A minibinder against an RpiR family transcriptional regulator

The starting design is a 66-residue minibinder that sets a helix and a small sheet against an RpiR family transcriptional regulator from Rhodovulum bhavnagarense. All structures and binding outcomes here are computed, not measured.

Target: MSWGVFRVSCPIPHRIAKTQRFFIGSLKNKCPCFIMDATLRLRLCARLVDEIETLPPRMQAAAKYVVDNGNDFGLDPIRASAKKIGVSPNTLVRLARHLGFDSFDALRAAFRTALVERHDSDSGETWLRRMAAAGPMGAAQARVARNELDIVGRSLQLLRPELAAAVTEDLTAARNVYVTATRASYTLAYYFHYVARMARKRRLTVTRLSA

Starting binder: MDVYVRLLFQFLRQRERIKSLSDDGDDDDDDYFFFTIYAYPDGGDDDDPAIIEFNSKSDDVIYFRR

Computed backbone of the complex, before any changes:
């Protein structure tokens, strides 16, 4: 239970909004949930899904198209999208304004940006390059991360499905399972013991630490 | 049985991590990865266990008996 005070919720970085909360001044950029980041497209689509039954029929068609075809929407000019949906371009302008954008192009940019970000982040290489350039600690993090990715890849090549199945059958069927381990392996033996007891199928004895 | 698959994956990752560290240093005299599981079947006094071994000194064959 939090003992905290209720926060009125324009989230965290609205010191500017706090200063202007009784101002005329338009807060055209609303709370931080409107920030152009990699998740904006997802948040916009979730909002459209939540609201879709309250929209006029033409805007329902546009909203459905945007949710289902976000990649094409981000790439196509307004007339092409309007033609694919079967509505006027003005319907798309109204949809953009409904979502809080000043123009169709602003709304489209959110979807285009997500397309570009998805391509880069799908490889993980963007994260690694960014971290490697973030000074000595970031470079160290990137080296460690890259090594771990290599380790995962090699381990997957070794864990063939038929091996995993055979071992799993033997462990499941066994009355007693004993584990021996040396030095750095001991923590894995304890982890095995803990996890196997949680499955509650058999007794597990962890035996050896080599000093 | 997702639990055991997860465990096998963890053991292989640790072995590969240990191999990576060994290439960097002088010999860790006693520092090699050795982890063995003995699974004794239900059903008798015959105790030929299935043995699953992870050993950083070998080229990676996971030994399986039976």
């Amino acid at each position: 239970m939090s003992w905290g005070v209720f926060r009125v919720s324009c989230p965290i970085p609205h010191r500017i909004a706090k200063t202007q909360r009784f101002f005329i001044g338009s807060l055209k950029n609303k709370c931080p949930c409107f920030i152009m980041d990699a998740t904006l497209r997802l948040r916009l689509c979730a909002r459209l899904v939540d609201e879709i039954e309250t929209l006029p029929p033409r805007m329902q068609a546009a909203a459905k198209y945007v949710v289902d075809n976000g990649n094409d929407f981000g790439l196509d000019p307004i007339r092409a999208s309007a033609k694919k949906i079967g509505v006027s371009p003005n319907t798309l302008v109204r949809l953009a304004r409904h979502l809080g954008f000043d123009s169709f192009d602003a709304l489209r940019a959110a979807f285009r940006t997500a397309l570009v970000e998805r391509h880069d982040s799908d490889s993980g290489e963007t994260w690694l390059r960014r971290m490697a350039a973030a000074g000595p600690m970031g470079a160290a993090q990137a080296r460690v991360a890259r090594n771990e990715l290599d380790i995962v890849g090699r381990s997957l090549q070794l864990l063939r499905p038929e091996l995993a199945a055979a071992v799993t059958e033997d462990l499941t069927a066994a009355r007693n399972v004993y584990v021996t381990a040396t030095r750095a392996s001991y923590t894995l033996a304890y982890y095995f013991h803990y996890v196997a007891r949680m499955a509650r199928k058999r007794r597990l004895t962890v035996t050896r630490l080599s000093a | 049985m997702d639990v055991y698959v997860r465990l096998l994956f963890q053991f292989l990752r640790q072995r590969e991590r240990i191999k990576s560290l060994s290439d960097d240093g002088d010999d860790d005299d006693d520092d090699y990865f050795f982890f063995t599981i003995y699974a004794y079947p239900d059903g008798g006094d015959d105790d030929d266990p299935a043995i699953i071994e992870f050993n950083s000194k070998s080229d990676d064959v996971i030994y399986f008996r039976r």

The binder's helix lays L7, L8, F11 and L12 against largely hydrophobic target helices, while its residues 34–40 pair with target strand 175–182 through backbone hydrogen bonds. Each trial makes replacements in the reference, the best design so far. Residues numbered above 66 belong to the target.

Trial 1 makes R13→E, F34→M and A50→K. Our model suggests that together they hardly affect recognition of the target. E13 loses packing on target I151 and V152, M34 loses packing on T182, and K50 adds a salt bridge to D170. The backbone hydrogen bonds at 13 and 34 survive, and the gains and losses may cancel.

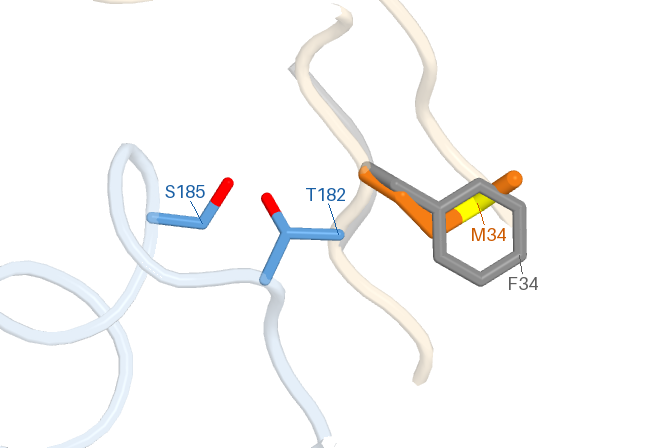
F34→M beside target T182 and S185, with the old side chain gray, the new one orange and target residues blue. Only one of the repeated predictions is pictured each time, with dashes for its possible hydrogen bonds; the text follows the consensus of the predictions, so the two can differ.

Trial 2 carries F34→K and I62→R, and is predicted to roughly match the reference in binding. K34 keeps the strand pairing with target T182, which needs no particular side chain, and adds a backbone hydrogen bond to S185. R62 gives up the isoleucine's packing on L163, while binder D60 gains a salt bridge to R160.

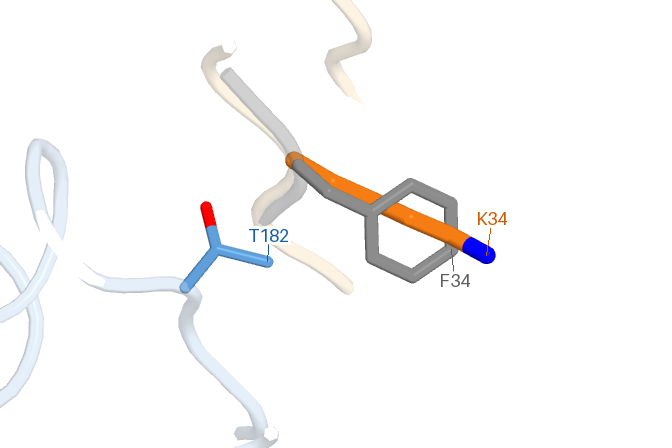
F34→K beside target T182.

In trial 3, swapping in R17→W and D42→L does little to alter predicted binding. Both remove salt bridges, to target E148 and R175 respectively, though W17 still packs on I151. Neither charge pair seems essential.

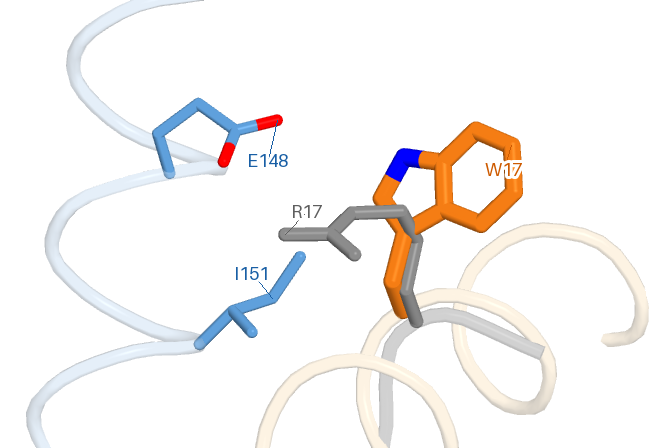
R17→W beside target E148 and I151.

In trial 4, S20→K with Y40→F leaves modelled binding about unchanged. K20 reaches target N147 and forms a salt bridge with D150, to no evident benefit. F40 retains the backbone bonds and the packing on Y178, so the tyrosine hydroxyl appears dispensable.

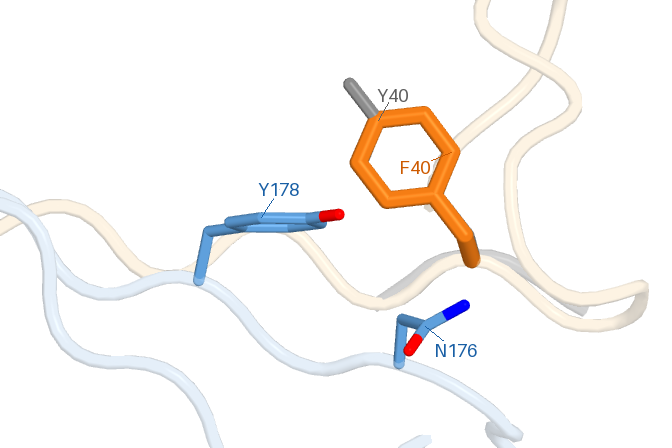
Y40→F beside target N176 and Y178.

Trial 5 combines Y4→V, I37→F and F64→Y, leaving the predicted hold on the target looser. The variant cannot be placed reliably, so only the old contacts offer clues. Valine may be too short to replace Y4 on target T168 and L171, phenylalanine may crowd the space I37 fills against V179 and F192, and Y64 brings a hydroxyl to a ring that lay on V167 and D170.

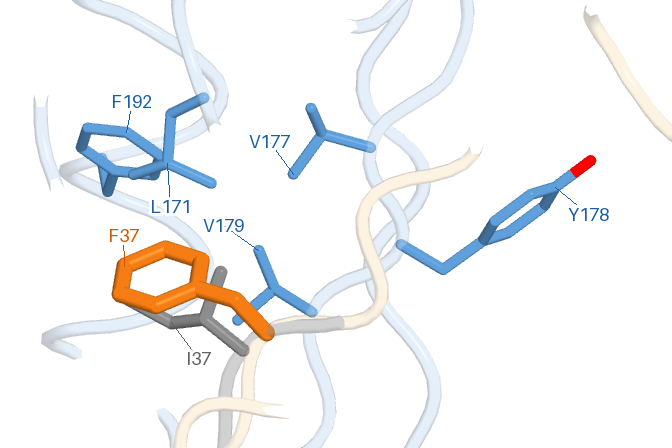
I37→F among target L171, V177, Y178, V179 and F192.

In trial 6, L12→R, F35→Y and F64→Y appear unfavorable to computed binding, again with no dependable pose. L12 lay against target L158 and L159, and F35 among V179, A181, L188 and A189. A charge or hydroxyl could be costly in such nonpolar surroundings, but F64→Y, shared with trial 5, could also be responsible.

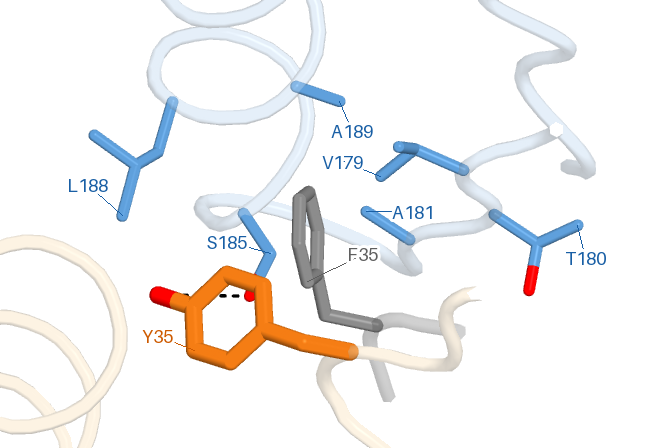
F35→Y beside target V179, T180, A181, S185, L188 and A189.

Trial 7 makes L12→A, R13→L and F35→V, which our model suggests enhance recognition of the target. L13 offers a nonpolar side chain to target I151 and V152, and A12 now makes the backbone hydrogen bond to S155. V35 packs only on A181, but binder L8 gains L171 and F11 gains A189. Smaller residues at 12 and 35 may let the helix settle closer, though no replacement is isolated. This variant becomes the reference.

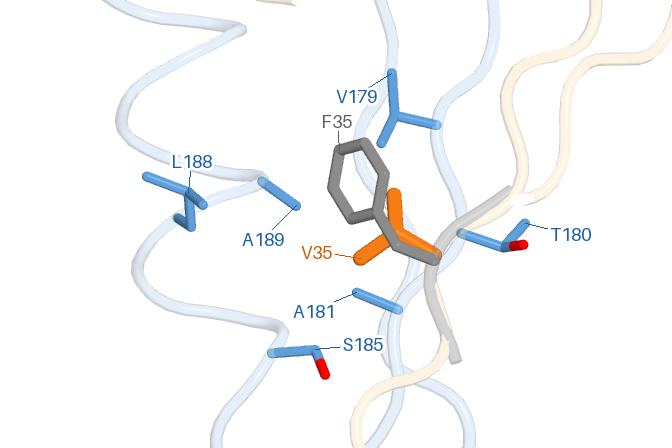
F35→V beside target V179, T180, A181, S185, L188 and A189.

Trial 8, carrying L7→G and Q10→G, is expected to bind about as well as the reference, which is retained. G7 loses the leucine's packing on target Y191, F192 and V195, while position 10 only grazes L188 either way. Binder V3 gains V195 and A196, perhaps compensating, although glycine usually destabilizes a helix.

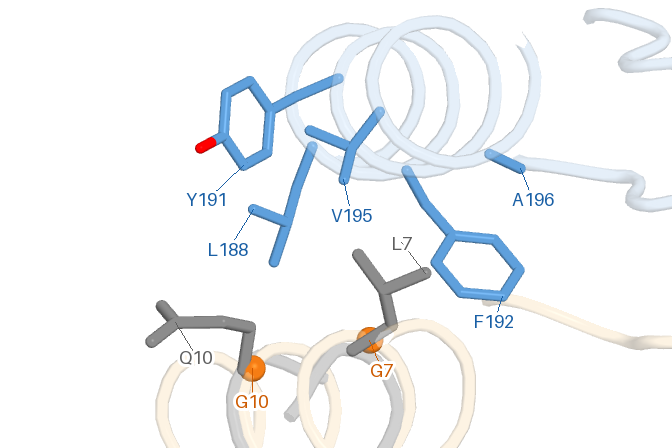
L7→G and Q10→G near target L188, Y191, F192, V195 and A196.

In trial 9, swapping in R17→I, A39→D and F54→I severely impairs predicted binding, and no reliable pose emerges. A39 sat close to target D170, L171 and V177, where an aspartate could be both partly buried and repelled by D170. Position 17 tolerated losing its charge in trial 3, which points suspicion toward position 39, but F54, formerly against L159, may also matter.

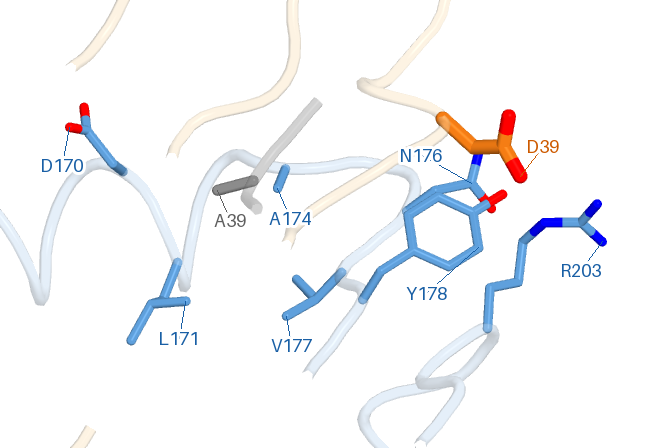
A39→D, overlaid on the earlier design's pose, near target D170, L171, A174, N176, V177, Y178 and R203.

In trial 10, L8→V, F11→Y and Y63→R weaken modelled binding. The shorter V8 no longer reaches target L171. Y11 hydrogen-bonds to the backbone of L188 but loses A189. R63 abandons the tyrosine's packing on L163, A166 and V167 and its hydrogen bond to D170. Lost hydrophobic coverage is a plausible cause.

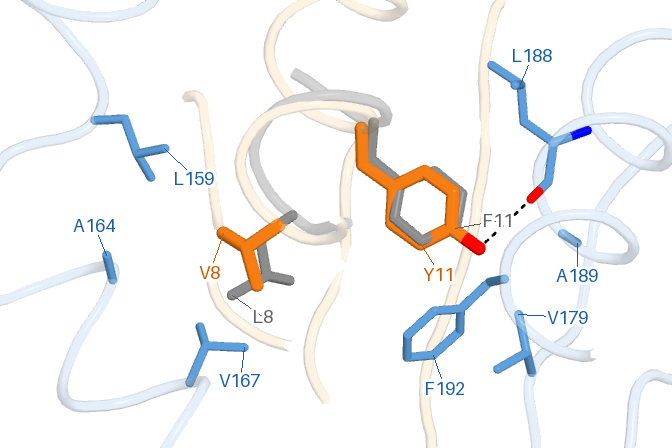
F11→Y and L8→V among target L159, A164, V167, V179, L188, A189 and F192.

In trial 11, F11→L with D42→E leaves the predicted hold on the target tighter. L11 keeps the packing on target L188 and F192 with less bulk, and binder T36 gains a backbone hydrogen bond to T180. E42, like the aspartate, only brushes the target. Leucine may fit better between the helix and the paired strands, though the replacements are not tested apart. Both enter the reference.

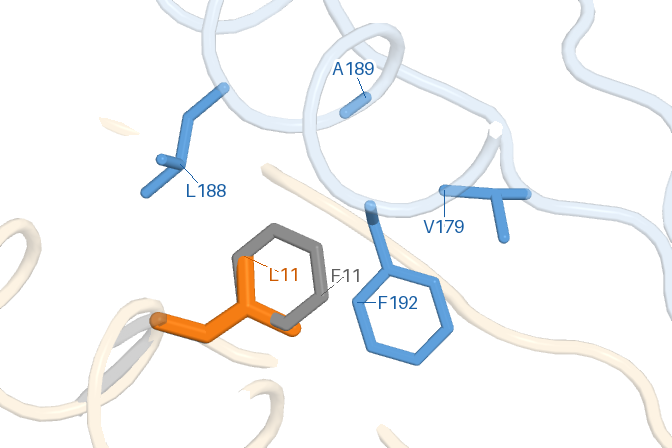
F11→L beside target V179, L188, A189 and F192.

In trial 12, V5→E, F34→K and V61→I seem favorable to computed binding. E5 packs on target T168, which valine scarcely reached, and I61 adds L159 to the patch formed by L158 and L163. K34 keeps its backbone bonds and exchanges packing on L209 for T182. F34→K came with no net gain in trial 2, so the other two may matter more. All three are carried forward.

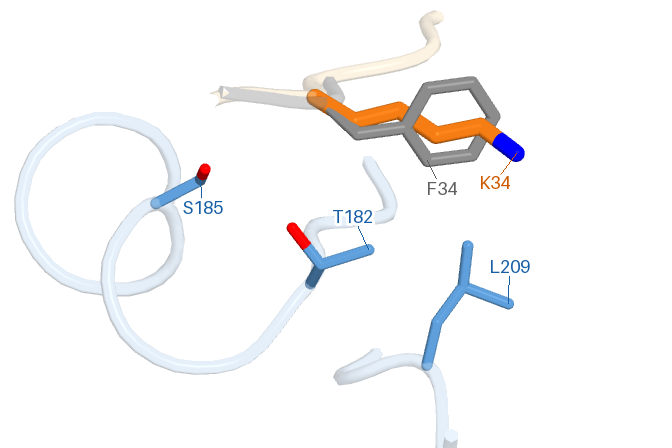
F34→K beside target T182, S185 and L209.

Trial 13 makes Y32→H, F33→M and Y63→F, which our model suggests have little effect on recognition. H32 loses touch with target T182, while M33 still covers S185 and L188. F63 forfeits the hydrogen bond to D170 but keeps the packing on L163, A166 and V167. Alongside trial 10, this suggests that the ring matters more than the hydroxyl.

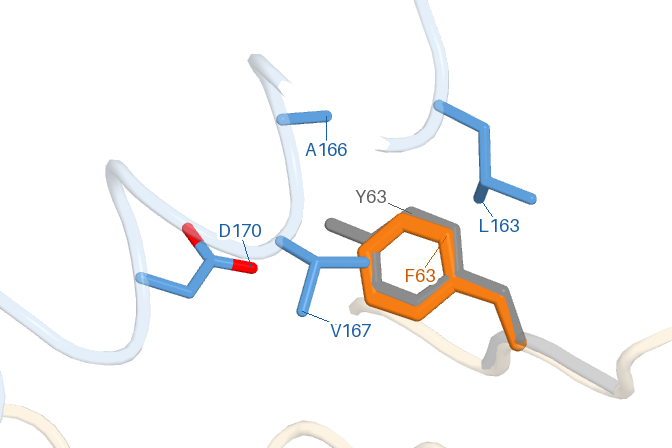
Y63→F beside target L163, A166, V167 and D170.

Trial 14, carrying A39→K and I52→W, falls far below the reference in predicted binding. K39 forms a salt bridge with target D170 and W52 still packs on V167, yet binder A50 loses D170 and Y63 loses L163 and A166. The added bulk may pry the sheet off this target helix. Either charge at position 39 now accompanies a large loss, hinting at a lack of room, though neither is tried alone.

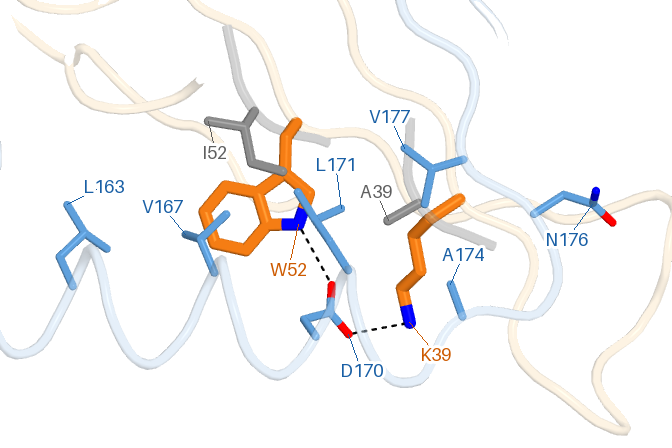
A39→K and I52→W among target L163, V167, D170, L171, A174, N176 and V177.

In trial 15, swapping in V3→I and F33→M barely alters modelled binding. I3 adds target V195 to its contacts with A199 and K201, and M33 again preserves the packing on S185 and L188. Binder L11 loses L188 as V35 gains it, suggesting a minor rearrangement. The reference stands.

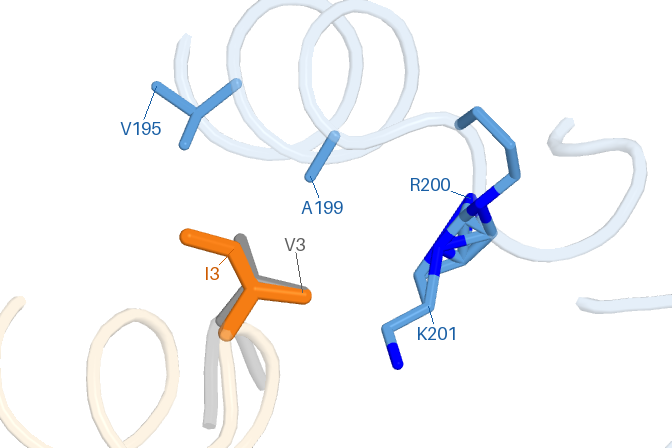
V3→I beside target V195, A199, R200 and K201.

The best design is that of trial 12, carrying V5→E, F11→L, L12→A, R13→L, F34→K, F35→V, D42→E and V61→I. It is predicted to bind far better than the starting design, with a confidently modelled interface.

Final binder: MDVYERLLFQLALQRERIKSLSDDGDDDDDDYFKVTIYAYPEGGDDDDPAIIEFNSKSDDIIYFRR

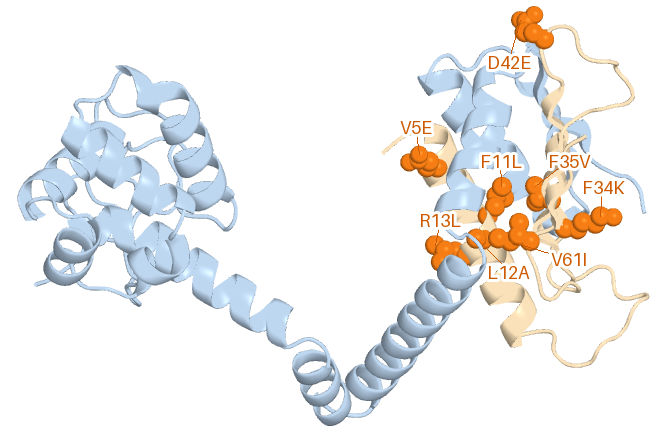
The final complex, with the target pale blue, the binder pale orange and side chains that differ from the start as orange spheres.

Against this target, the predictions favor backbone pairing of binder residues 34–40 with target strand 175–182, flanked by nonpolar side chains of suitable size. On the binder's helix, these are Y4 and L8 against target L171, leucine at 11 against L188 and F192, alanine at 12 by S155, and leucine at 13 against I151 and V152. On and beside its sheet, they favor compact V35 and A39, isoleucine at 37, 52 and 61, and an aromatic ring at 63 over target L163, A166 and V167. Binder positions 7, 33, 34 and 40 tolerate the changes tried, and gaining or losing peripheral salt bridges seems to count for little.

The predictions argue against charge or bulk at 39, larger residues at 37 and 52, shorter ones at 4 and 8, arginine at 12 or 63, and tyrosine at 11, 35 or 64. Because replacements are always tried in groups, each of these preferences remains an inference.